Student: The target is the cyclic AMP phosphodiesterase CpdA: MRLLILSDLHLEVWGEDTPAIDLAASRPDVVILAGDIDTGSNAIAWAARTFGALPVLYVHGNHEGYGHQLERMQDAVRDACTSANAQGANIRLLDGDAVTLDGVRFLGVTLWTDFLLFGAERRDEALSAAQSYMPDYKRISTGGDTPRLLCASDTAQLHAQHRSWLEQQLAQPFEGKTVVITHMAPSMLSVEEQYATNLGSPAFASQLDELVTQADLWVHGHMHASLDYRVQGCRVVCNPCGYKRPDGTPENDRYDSGFIVDLAGTV

The starting design is a 71-residue minibinder: SLDVDLSDYTVENTFIVKDDGREKIVIDIVNPEDTYLFLLIYFDDDGELKIEVIKDYYLDYLFRNKGLKLL

How does it sit?

Tutor: Its helix, including Asp56 through Asn65, lies against the target's Tyr133, Pro135, Phe204, His224 and Tyr243. Its strands meet the target's Tyr133, Lys138, Arg139 and Leu149. All structures and binding outcomes here are computed, not measured.

Student: Does D28E+F63K+L68N bind less or more avidly than the start?

Tutor: Far less avidly, by prediction. Originally, binder Asp28 forms a salt bridge with target Lys138, Phe63 rests against target Tyr133, Met134 and Phe204, and Leu68 grazes Tyr133. The mutant has no reliable placement. A charged lysine probably suits that hydrophobic patch poorly, but the three changes cannot be separated.

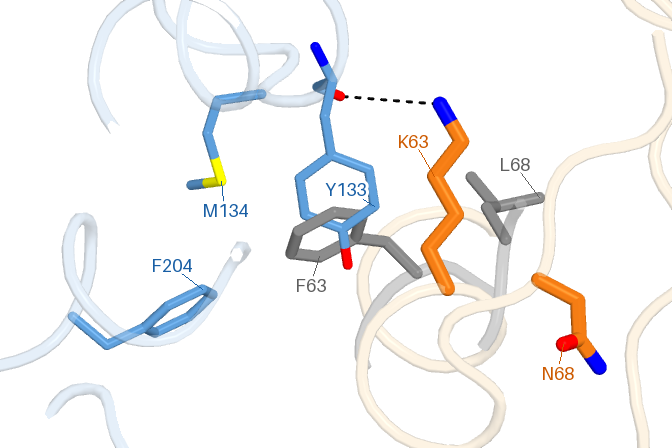
F63K and L68N near target Tyr133, Met134 and Phe204, with old side chains gray, new ones orange and target residues blue. In every panel, a dashed line is a polar contact in that particular model; the discussion ignores those that don't recur across predictions.

Student: Does R64D tend to improve or spoil binding?

Tutor: It is predicted to spoil it. Binder Arg64 lies against target Phe204 and His224, hydrogen-bonds to His222, and makes a backbone hydrogen bond with Tyr195. Aspartate's position is uncertain, but it is short and oppositely charged, so it probably cannot replace arginine's reach or hydrogen donors.

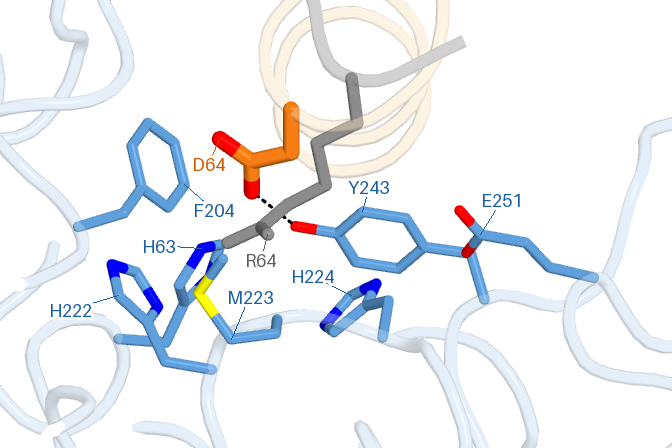
R64D near target Phe204, His222 and His224.

Student: Would I regret ordering F15Y+F63M+R64K?

Tutor: Probably; predicted binding gets much worse. Binder Phe15 and Phe63 both touch target Tyr133 in the current lead, while Arg64 reaches His222. No dependable arrangement emerges for the mutant. Even these conservative changes fare badly together, though none can be singled out.

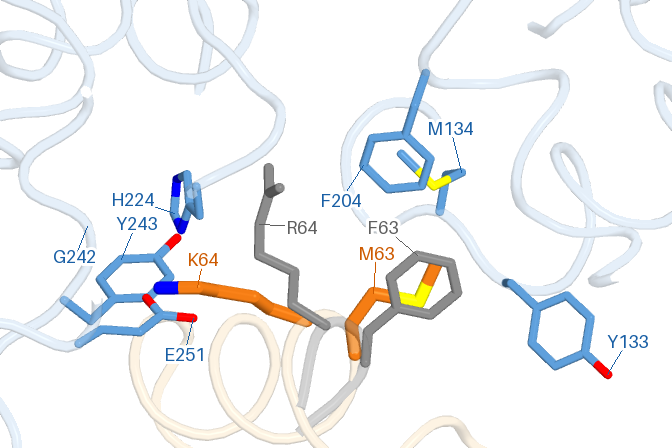
R64K and F63M laid onto the earlier pose, near target Tyr133, Phe204 and His224.

Student: Should I expect N65A to leave binding intact or change it?

Tutor: Expect a large change for the worse. Binder Asn65 hydrogen-bonds to target Glu251, which alanine's methyl group cannot do. The mutant's fit is unresolved, but that bond may help secure the helix.

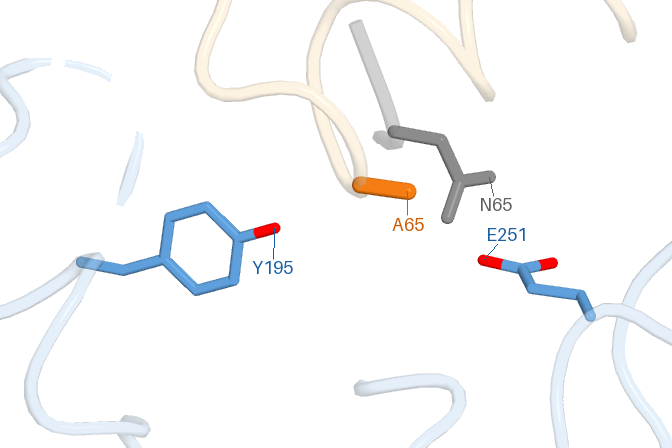
N65A near target Tyr195 and Glu251.

Student: Is the E12Q mutant a weaker or stronger partner?

Tutor: Weaker, the model suggests. Binder Glu12 only brushes target Lys138, and the mutant has no clear placement, so contacts explain little. Removing a negative charge near that lysine may cost some attraction.

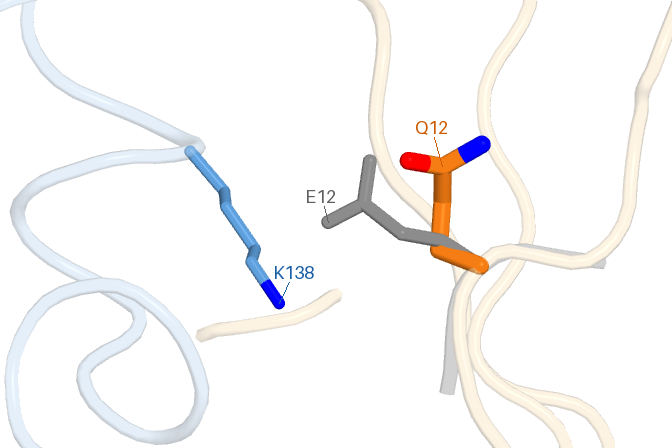
E12Q laid onto the earlier pose, near target Lys138.

Student: Does D60F bind less or more avidly than the current lead?

Tutor: Less avidly, as modelled. Binder Asp60 touches target Tyr243 and hydrogen-bonds to it. Where phenylalanine would settle is unclear, but its ring cannot accept that bond and may crowd the site.

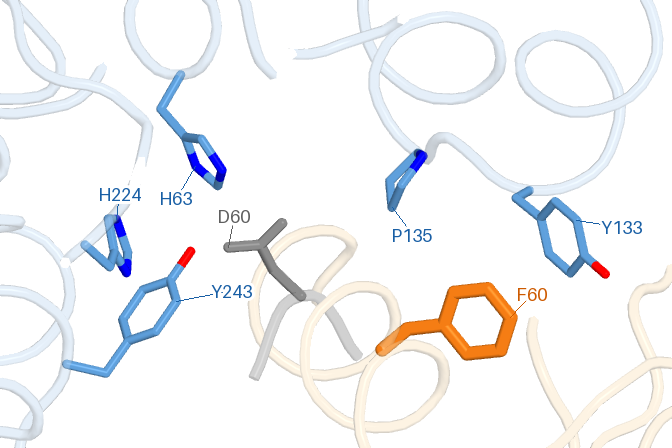
D60F laid onto the earlier pose, near target His63, His224 and Tyr243.

Student: Does F38M improve or spoil binding?

Tutor: It spoils predicted binding badly. Binder Phe38 lies against target Lys138, and the mutant finds no convincing fit. A flat, rigid ring may support the lysine's hydrocarbon stem better than flexible methionine does.

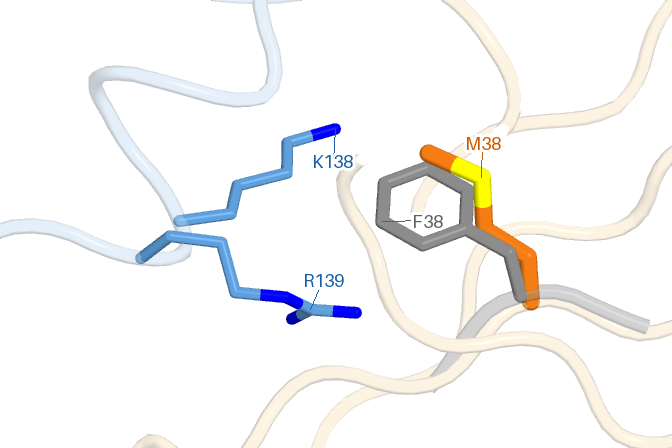
F38M laid onto the earlier pose, near target Lys138 and Arg139.

Student: Is R64Y something I'd regret ordering?

Tutor: Probably; computed binding falls sharply. Binder Arg64 combines packing against target Phe204 and His224 with hydrogen bonds to His222. Tyrosine's placement is doubtful. Since both it and aspartate do worse, the site seems to prefer arginine's long, flexible shape and donor-rich tip.

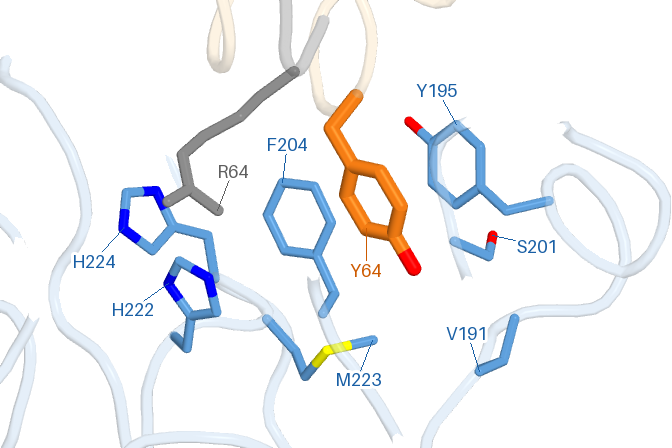
R64Y near target Tyr195, Phe204, His222 and His224.

Student: Does Y36D leave binding intact or change it?

Tutor: It changes it for the worse, by prediction. Binder Tyr36 sits against target Lys138 and Leu149, with a backbone hydrogen bond to Arg139. The mutant's arrangement is uncertain. Aspartate's charge might seem to suit those basic neighbours, but losing the ring's packing surface probably matters more.

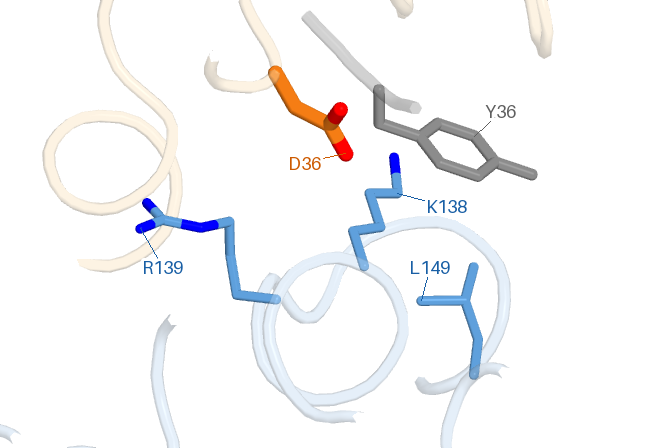
Y36D near target Lys138, Arg139 and Leu149.

Student: Is E23D+Y36F+K69Q a weaker or stronger partner?

Tutor: Stronger, according to the prediction, and it becomes the current lead. Binder Phe36 keeps all of tyrosine's contacts, so the hydroxyl looks dispensable. Binder position 23 has no persistent target contact either way, and Gln69 loses lysine's faint touch on target Tyr133.

Elsewhere, binder Asn13 now meets target Ser132 and hydrogen-bonds to its backbone, and binder Asp34 reaches target Leu149. Binder Phe63 loses target Met134, and binder Arg64 loses its bond to the side chain of target His222. No single change can take the credit.

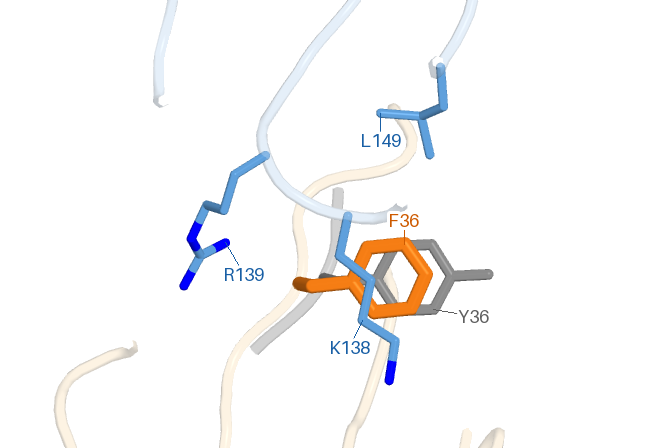
Y36F near target Lys138, Arg139 and Leu149.

Student: On this new lead, does F38M bind less or more avidly?

Tutor: Far less avidly, in the model. Binder Phe38 again starts against target Lys138, and again methionine yields no trustworthy fit. The same result in two backgrounds strengthens the case for the ring.

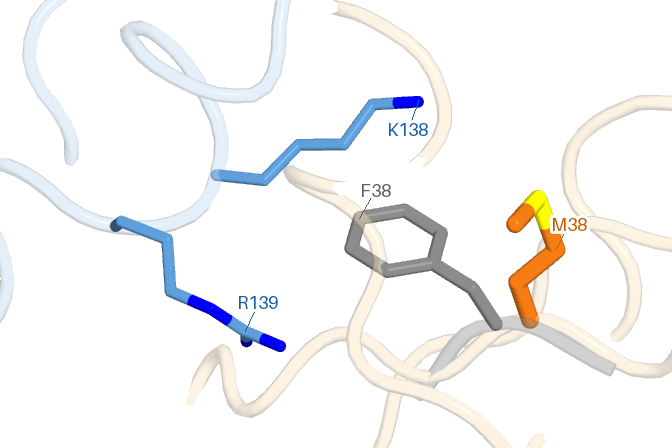
F38M laid onto the earlier pose, near target Lys138 and Arg139.

Student: Does N13D tend to improve or spoil binding?

Tutor: It is predicted to spoil it severely. Binder Asn13 touches target Ser132 and hydrogen-bonds to its backbone. The mutant's placement is unresolved. Aspartate is similar in size, but its charge and lack of an amide hydrogen donor may be unwelcome here.

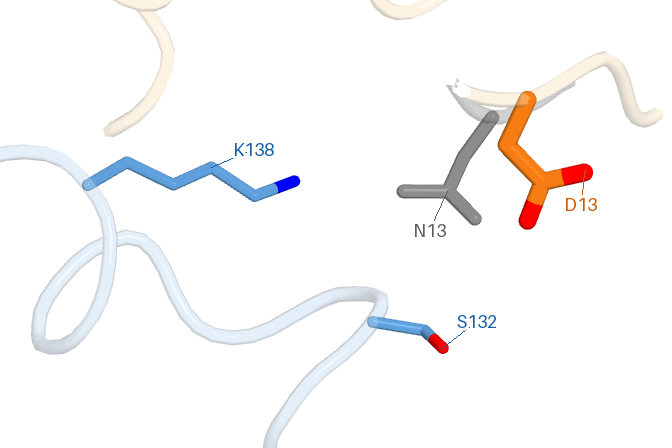
N13D laid onto the earlier pose, near target Ser132 and Lys138.

Student: Would I regret ordering L59F?

Tutor: No; predicted binding improves greatly, making this the current lead. Binder Leu59 rests on target Pro135, and phenylalanine keeps that contact. Aromatic rings stack well on proline, which may explain the gain. Binder Asp28 also gains packing against target Lys138, as binder Asn65 does against target Glu251. Binder Asn13 shifts its hydrogen bond from the backbone of target Ser132 to the side chain.

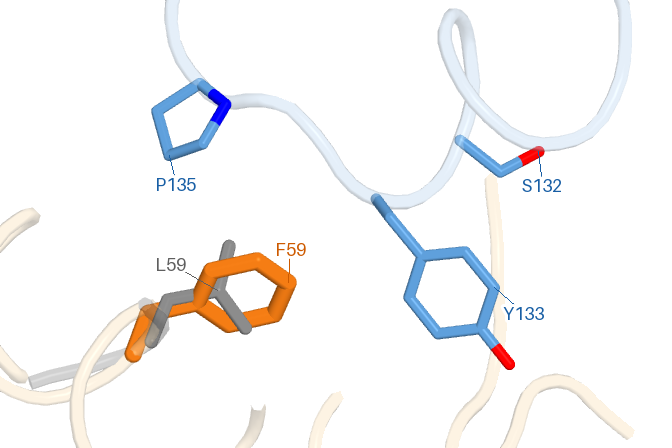
L59F near target Ser132, Tyr133 and Pro135.

Student: Should I expect N13D to leave this lead's binding intact or change it?

Tutor: Expect it to become much worse. Binder Asn13 now bonds to the side chain of target Ser132, yet aspartate again gives no dependable fit. A serine hydroxyl could bond to either residue, so the added charge may be part of the problem.

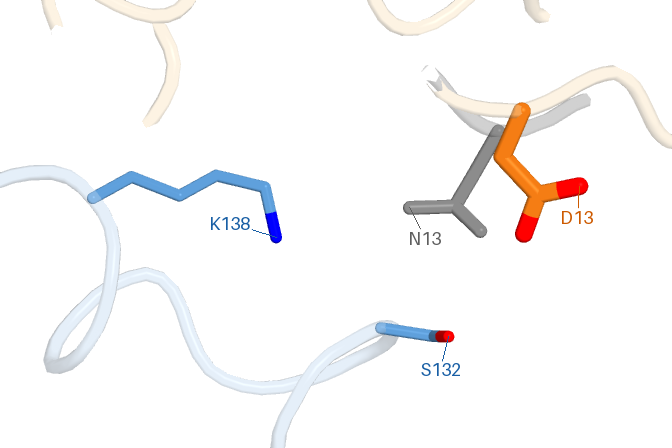
N13D laid onto the earlier pose, near target Ser132 and Lys138.

Student: Is F63L a weaker or stronger partner?

Tutor: Much weaker, as computed. Binder Phe63 touches target Tyr133 and Phe204, while the leucine mutant cannot be placed reliably. Hydrophobicity alone seems insufficient between these rings. The earlier lysine and methionine mutants agree, although they carried other changes.

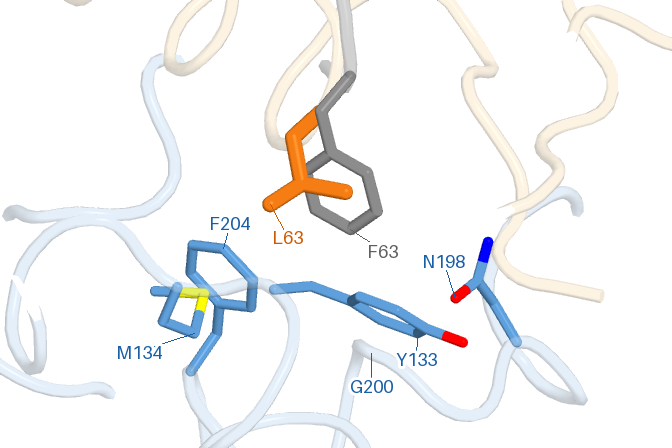
F63L near target Tyr133, Met134 and Phe204.

Student: Which design is best overall?

Tutor: The one carrying E23D+Y36F+L59F+K69Q, with a confidently modelled interface and far better predicted binding than the start: SLDVDLSDYTVENTFIVKDDGRDKIVIDIVNPEDTFLFLLIYFDDDGELKIEVIKDYYFDYLFRNKGLQLL

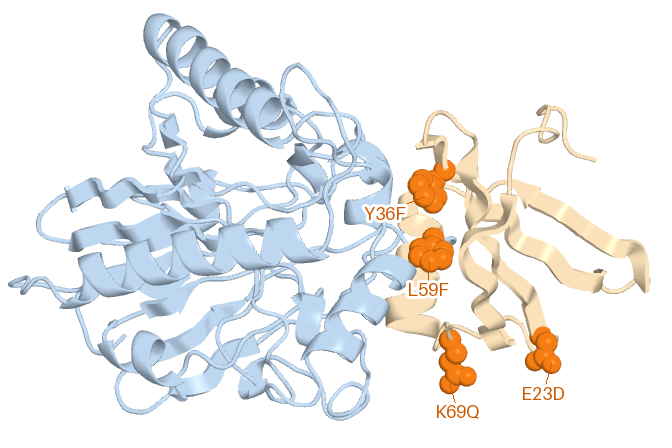
The final complex, with the target pale blue, the binder pale orange and side chains that differ from the start as orange spheres.

Student: What does this target want from a binder?

Tutor: The predictions favor aromatic rings at binder positions 36 and 38 against target Lys138, at 59 on target Pro135, and at 63 between target Tyr133 and Phe204. They also favor specific polar partners: binder Asn13 for target Ser132, Asp60 for Tyr243, Arg64 for His222, and Asn65 for Glu251. The salt bridges from binder Asp28 and Asp56 to target Lys138 and Arg139 persist, though neither is tested alone.

On the binder, the predictions argue against replacing rings at 38 or 63 with aliphatic chains, putting aspartate at 13, 36 or 64, adding rings at 60 or 64, trimming Asn65 to alanine, or neutralizing Glu12.